Engineer: The target is a Geobacteraceae protein containing a magnesium transporter MgtE intracellular domain. The site is a mostly helical stretch near its C-terminus, plus the tail that follows.

Target sequence: MKRVARVLTCAVLMLLWLSSHGSTSLRKTAMAANPQPAKPAGEAAAGSYQASSPKTAQDEAEGLEIRRQQLAEKEAALNAKELELKKSTARLDARINEINAAKKSLDDSLSTKKKVESERYVKMLKMFKKMRPEESAKLMDKLEEDVAIEMLNKLDQKTTLKLIPYLNQPRVLKWVKENLRADR

Starting minibinder, 72 residues: GRARRLRRSARIARLARPILRVLRRMIARDPSARDFAREVIDIMRESFRRRGFDSPRDRRWLERAARDLLRA

Here is the predicted structure of the unmutated complex.
């Protein structure tokens, strides 16, 4: 429970972090880059523009370009990381689907096996009920002990009591012992 | 309590009495079945003791039934 809550919290924080990084870069650069070209209206303003030091204006433009390159590299790195996370998530989803399909296939196989075994047991019980007690006991004695005792437990009491005189005595003792034990 | 004890007693009588009847028939046909009947009765005694369901009435019933059975 607590480990699942931590994973979900980390995922939410990561999504919020990604959302905030995606929204920050669009407006600042456009506003800062273009205030000067909008006002070439007067020649007196234009003359003052050239009187300033060319080295200072060149240094500012160089600094802005370096910053622009750094932001572009960061954005490319974030995009590459986002793509890798999408790929990783898709692989995990595919693996989860494969595991779920395998689990379902296994569950279906186990359920089918239980049904077939149950139906076979019911058919055998019907046969033992219809057979004469002597013949039924002979056949039951050929079965493995654990199988024979389970069948005796599944038969109605009246039928089982008819078999007792003809069954292997050690098996009857084991059956009696199990049926007279404390309830479970 | 009392209800649980009565249900256990009824279950034992429901299974033990028919088994003892079958054992009586087996002994009537073949007296050597008496040894087998003793083993079944020993299992019944142990089951009564293990359950903590060892009322003097149930014990007296079982011992009386065993005496009558093995005498035959």
């Amino acid at each position: 429970m607590k480990r699942v809550a931590r994973v979900l919290t980390c995922a939410v924080l990561m999504l919020l972090w990604l959302s905030s990084h995606g929204s920050t870069s669009l407006r600042k650069t456009a506003m800062a880059a273009n205030p000067q070209p909008a006002k070439p209206a007067g020649e007196a303003a234009a003359g003052s523009y050239q009187a300033s030091s060319p080295k200072t204006a060149q240094d500012e433009a160089e600094g802005l370009e370096i910053r622009r390159q750094q932001l572009a590299e960061k954005e490319a790195a974030l995009n590459a990381k986002e793509l890798e996370l999408k790929k990783s998530t898709a692989r995990l989803d595919a693996r989860i689907n494969e595991i779920n399909a395998a689990k379902k296939s296994l569950d279906d196989s186990l359920s089918t096996k239980k049904k077939v075994e149950s139906e076979r047991y019911v058919k055998m019980l019907k046969m033992f009920k219809k057979m004469r007690p002597e013949e039924s006991a002979k056949l039951m004695d050929k079965l493995e002990e654990d199988v024979a005792i389970e069948m005796l437990n599944k038969l109605d009491q009246k039928t089982t009591l008819k078999l007792i005189p003809y069954l292997n005595q050690p098996r009857v003792l084991k059956w009696v012992k199990e049926n007279l034990r404390a309830d479970r | 309590g009392r209800a649980r004890r009565l249900r256990r007693s009824a279950r034992i009588a429901r299974l033990a009495r028919p088994i003892l009847r079958v054992l009586r028939r087996m002994i009537a046909r073949d007296p050597s079945a008496r040894d087998f009947a003793r083993e079944v009765i020993d299992i019944m005694r142990e089951s009564f003791r293990r359950r903590g369901f060892d009322s003097p009435r149930d014990r007296r019933w079982l011992e009386r039934a065993a005496r009558d059975l093995l005498r035959a």

Analyst: Every structure here is computed, and each outcome comes from comparing modelled interfaces rather than from measurement. Each step changes the template, meaning the best design so far, and is judged against it.

Engineer: Met26, in the binder's first helix, rests on target Pro165. What does Met26Ile do?

Analyst: Predicted binding is reduced. The variant has no reliable placement on the target, so its contacts are unknown. Perhaps the shorter, branched isoleucine cannot reach the proline as flexible methionine does.

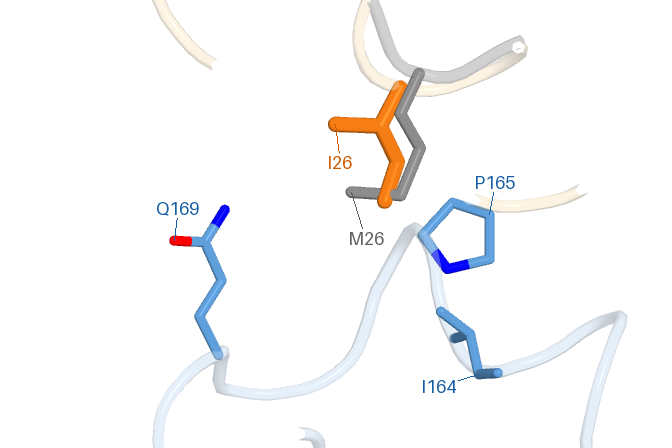
Met26Ile overlaid on the template's pose, with the old side chain gray, the new one orange, and target Ile164, Pro165 and Gln169 blue. In every panel, a dashed line is a polar contact in that particular model; the description keeps to bonds found in a majority of the models.

Engineer: In the binder's second helix, Phe36 lies against target Gln169, Val172 and Leu173. What about Phe36Ile?

Analyst: It reduces predicted binding, and the binder's position becomes uncertain. Isoleucine is still hydrophobic, but probably covers this patch less well than a broad ring.

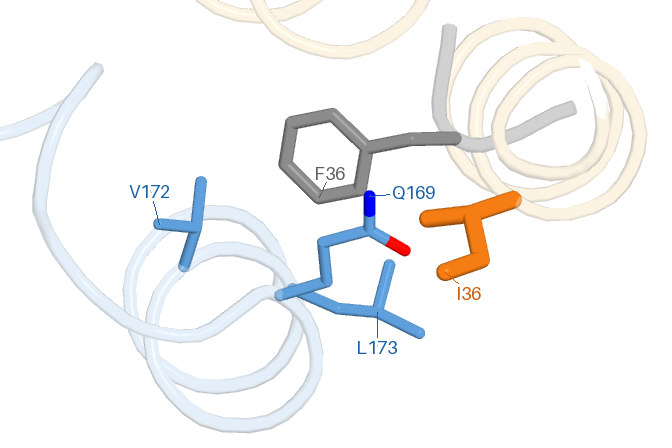
Phe36Ile beside target Gln169, Val172 and Leu173.

Engineer: Phe36His+Ser47Leu replaces that ring along with a second-helix serine, which touches target Leu180 and hydrogen-bonds to its backbone. How does the pair fare?

Analyst: Predicted binding is reduced, with no trustworthy arrangement of the complex. Histidine is more polar than phenylalanine, and leucine lacks serine's hydroxyl, so either change could be responsible.

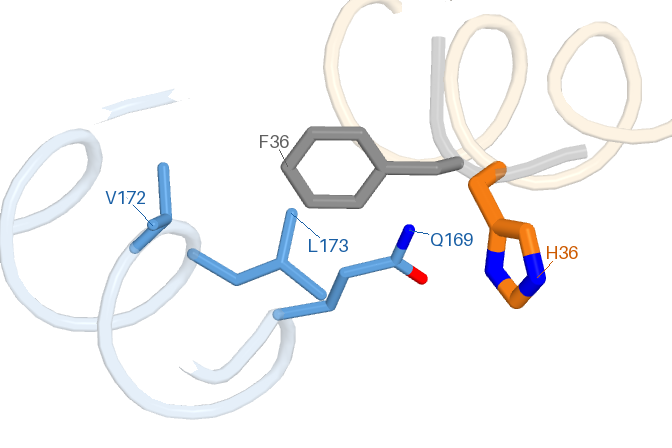
Phe36His overlaid on the template's pose, near target Gln169, Val172 and Leu173.

Engineer: Arg11, in the binder's first helix, only grazes target Asn179. What happens with Arg11Phe?

Analyst: Predicted binding is essentially unchanged, so the template stays. The ring settles against target Leu180, and binder Arg29 gains a hydrogen bond to target Tyr166. The contacts don't explain why these additions bring no benefit.

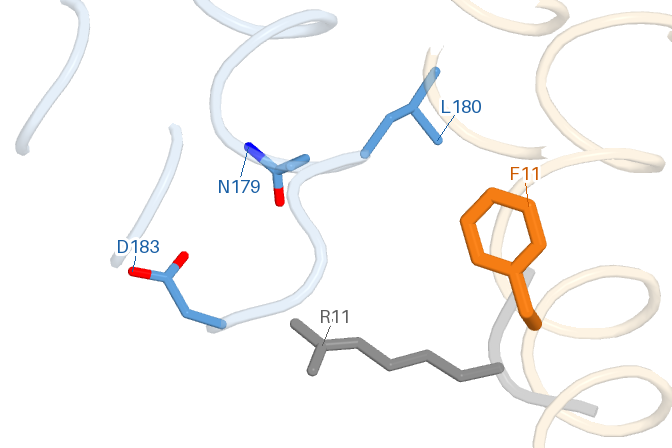
Arg11Phe with target Asn179, Leu180 and Asp183.

Engineer: On that same helix, Pro18 touches target Leu161, while Val22 sits against target Leu161, Ile164 and Pro165. And Pro18Met+Val22Tyr?

Analyst: Together they reduce predicted binding and leave no dependable pose. Tyrosine may be too bulky for valine's space, though this step cannot separate the changes.

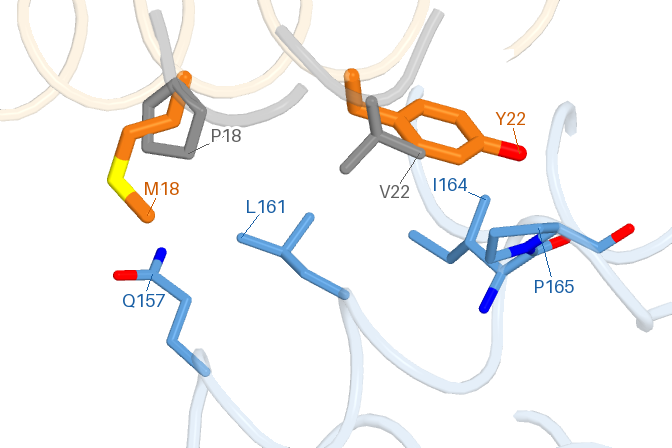
Pro18Met+Val22Tyr near target Gln157, Leu161, Ile164 and Pro165.

Engineer: Val40, in the binder's second helix, contacts target Leu173. What comes of Val40Trp?

Analyst: Reduced predicted binding, and the binder cannot be placed with confidence. The much larger tryptophan plausibly crowds the space between the helices.

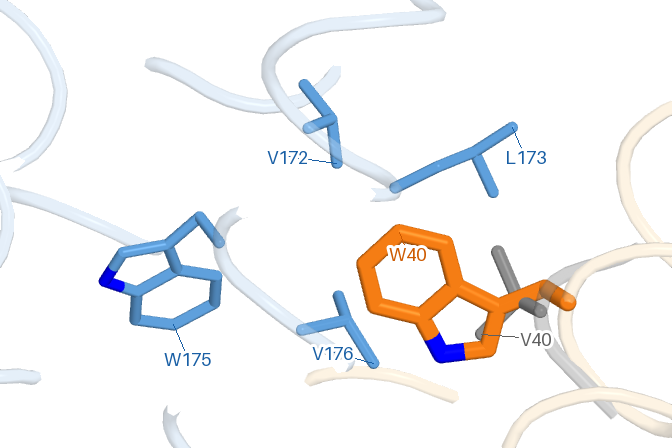
Val40Trp overlaid on the template's pose, with target Val172, Leu173, Trp175 and Val176.

Engineer: Leu15, in the binder's first helix, meets target Gln157, Asn179 and Leu180. How does Leu15Ile compare?

Analyst: Predicted binding is reduced, and the docking is too uncertain to read. Isoleucine is the same size but branches closer to the backbone, which suggests that shape matters here.

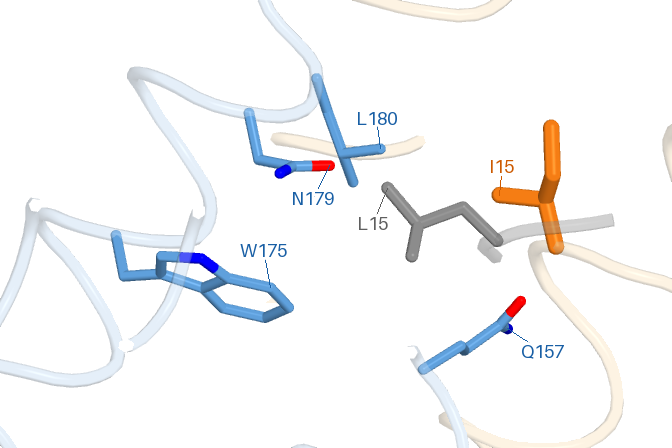
Leu15Ile among target Gln157, Trp175, Asn179 and Leu180.

Engineer: Glu39, in the binder's second helix, leans on target Leu173. What does Glu39Gln do?

Analyst: Predicted binding is improved, and this variant becomes the template. Glutamine keeps the Leu173 contact, while binder Arg8 now reaches target Ala182. A neutral amide is probably easier than a charged carboxylate to hold against a hydrophobic side chain.

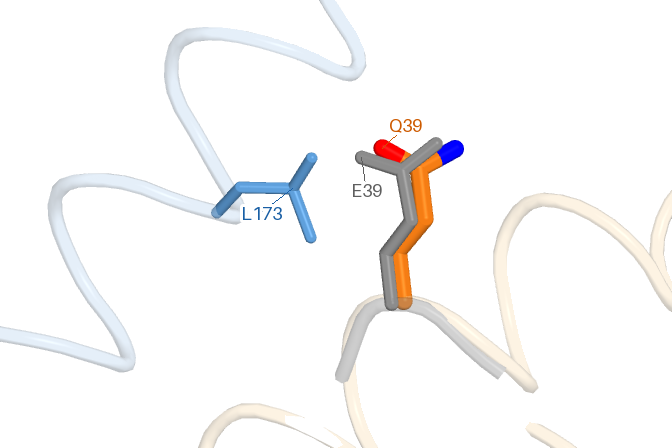
Glu39Gln beside target Leu173.

Engineer: Binder loop residue Arg50 lies near target Arg181 in the starting design, and has no stable target contact in this template. What about Arg50Gln?

Analyst: It improves predicted binding and is carried forward with Glu39Gln. Glutamine finds no lasting partner either, so direct contacts don't explain the gain. Less repulsion between positive charges is one possibility.

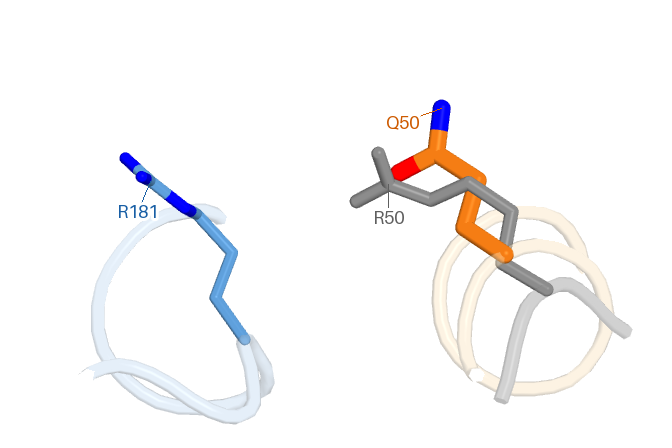
Arg50Gln with target Arg181.

Engineer: Binder Arg11 now sits near the similarly charged target Arg184, and binder loop residue Arg51 just brushes target Ala182. How does Arg11Gly+Arg51Leu turn out?

Analyst: Predicted binding is greatly reduced. Gly11 makes no persistent contact, Leu51 only skims target Leu180 and Arg181, and binder Ser47 loses its hydrogen bond to the Leu180 backbone. That loss may matter, as may glycine's tendency to loosen helices, but neither change can be singled out.

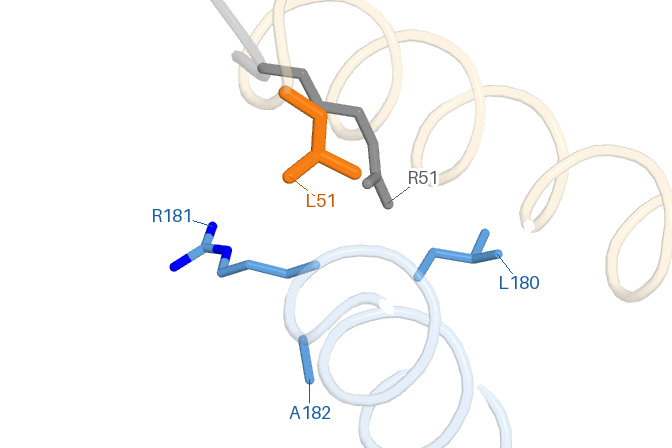
Arg51Leu near target Leu180, Arg181 and Ala182.

Engineer: In the template, Ser47 still touches target Leu180 and bonds to its backbone. What happens with Ser47Gly alone?

Analyst: That sharply reduces predicted binding. Glycine hardly reaches Leu180, and new contacts from binder Arg51 to target Leu180 and Arg181 don't compensate. The serine hydroxyl likely anchors the end of the target helix, although glycine could also destabilize the binder's own helix.

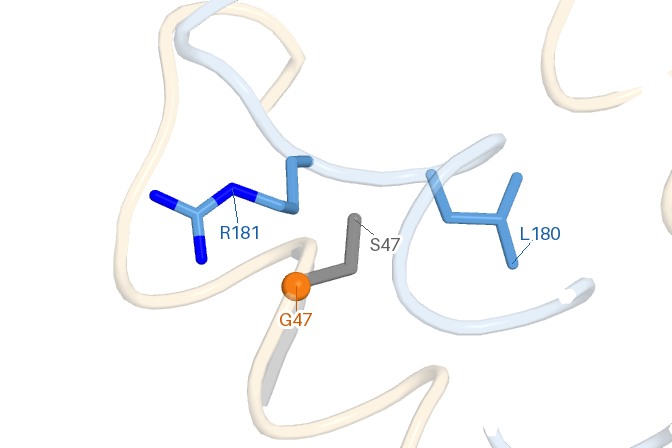
Ser47Gly beside target Leu180 and Arg181.

Engineer: Phe36Tyr adds a hydroxyl to the binder ring lying on target Gln169, Val172 and Leu173. What is the effect?

Analyst: Predicted binding is strongly reduced. Tyrosine touches the same residues, and binder Arg51 even gains contact with target Arg181, so the contacts offer no explanation. The hydroxyl may be costly to bury without a hydrogen-bond partner.

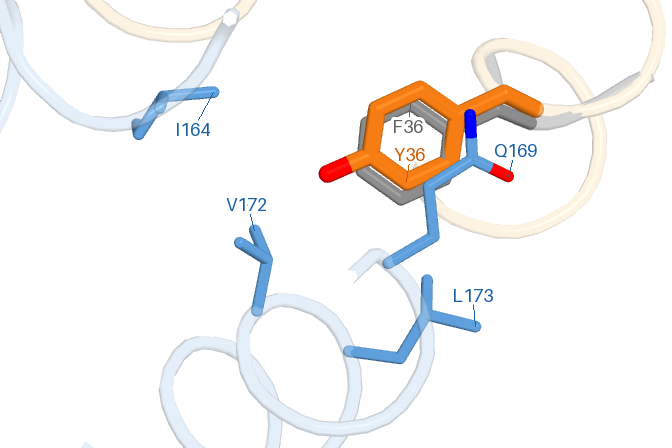
Phe36Tyr with target Ile164, Gln169, Val172 and Leu173.

Engineer: In the binder's first helix, Arg14 has a backbone hydrogen bond to target Gln157, and Pro18 rests on target Leu161. What does Arg14Met+Pro18Lys give?

Analyst: Greatly improved predicted binding, so both changes join the template. Met14 has no consistent target contact, but Lys18 hydrogen-bonds to Gln157 while still touching Leu161. Binder Ile12 and Ile19 now meet target Ala182 and Val176 respectively, and binder Gln50 bonds to the backbone of target Asp183.

Lysine's hydrocarbon stem and polar tip seem to suit its neighbors, and removing proline may let the helix sit more regularly. Still, the gain belongs to the pair, since neither change appears alone.

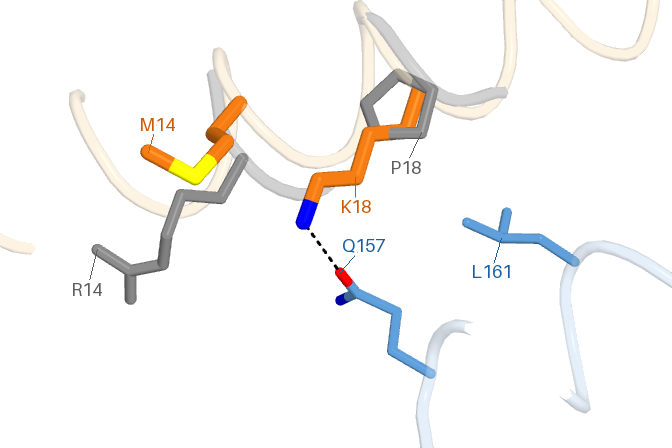
Arg14Met+Pro18Lys near target Gln157 and Leu161.

Engineer: Binder Leu15 still contacts target Gln157, Asn179 and Leu180, while binder Arg51 lightly touches target Ala182. What about Leu15Phe+Arg51Tyr?

Analyst: Predicted binding is reduced. Phe15 lies against target Trp175, Val176, Asn179 and Leu180, and Tyr51 against target Arg181 and Ala182. Binder Ile19 shifts from Val176 to Trp175, binder Ile43 also leaves Val176, and binder Gln50 loses a hydrogen bond to the Ala182 backbone.

There are gains too, with binder Arg11 bonding to the Arg181 backbone and binder Val40 touching target Leu173. One or both rings may nevertheless push the interface into a poorer fit.

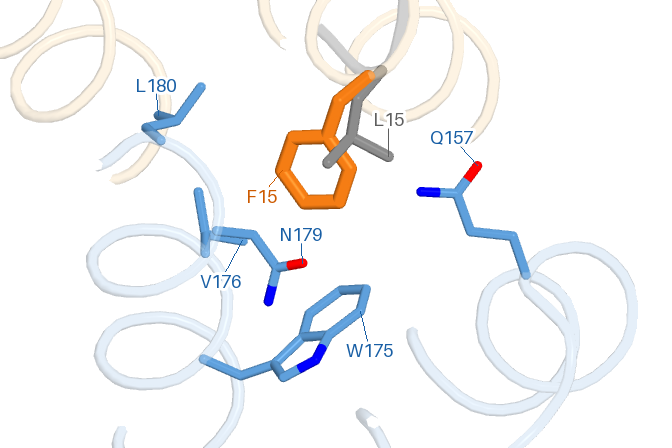
Leu15Phe among target Gln157, Trp175, Val176, Asn179 and Leu180.

Engineer: Binder Lys18 bonds to target Gln157 and lies along target Leu161. How does Lys18Arg compare?

Analyst: It leaves predicted binding about the same, and the template keeps lysine. Arginine makes the same contacts, suggesting that either long side chain with a hydrogen-bond donor at its tip can serve.

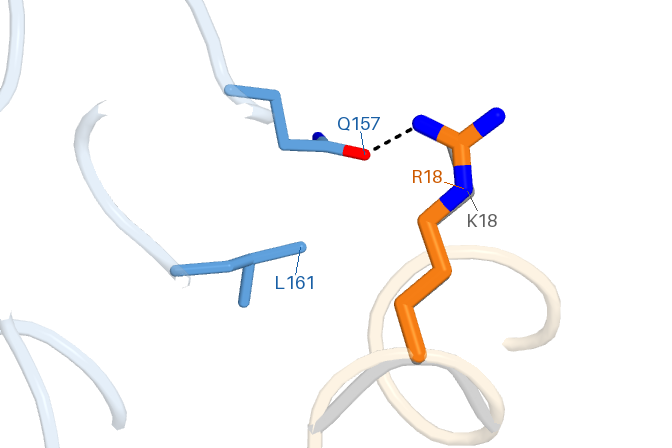
Lys18Arg beside target Gln157 and Leu161.

Engineer: Which design is best overall?

Analyst: The one carrying Arg14Met+Pro18Lys+Glu39Gln+Arg50Gln. Its predicted binding is greatly improved over the start, and its interface is modelled with confidence.

Final sequence: GRARRLRRSARIAMLARKILRVLRRMIARDPSARDFARQVIDIMRESFRQRGFDSPRDRRWLERAARDLLRA

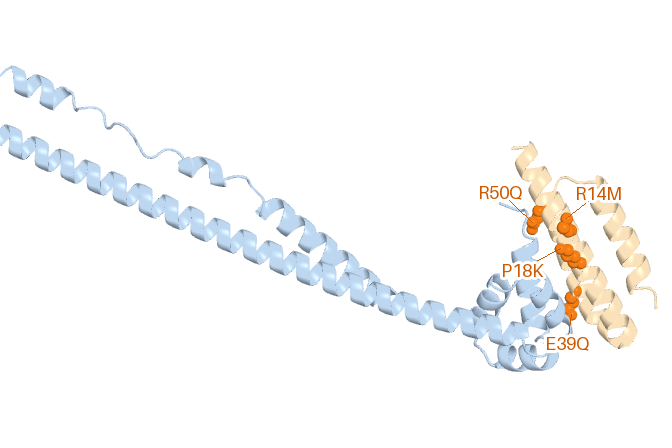
The final complex, with the target pale blue, the binder pale orange, and side chains that differ from the start as orange spheres.

Engineer: So what does this target want from a binder?

Analyst: The predictions favor a closely fitted hydrophobic face with hydrogen bonds at its edges. On the binder's first helix, Leu15 meets target Leu180, while Val22 and Met26 cover the area around target Pro165. On the second, Phe36 and Ile43 cover the stretch around target Leu173, with phenylalanine preferred to isoleucine or tyrosine at position 36.

Around that core, they favor lysine or arginine at binder position 18 for target Gln157, and serine at 47 for the target Leu180 backbone. Neutral glutamine is preferred to the original charged residues at 39, beside target Leu173, and at 50, beside the target's tail.

They argue against isoleucine at binder positions 15 or 26, tryptophan at 40 and glycine at 47. Aromatic rings at 15, 22 and 51 also call for caution, though that evidence comes only from paired changes.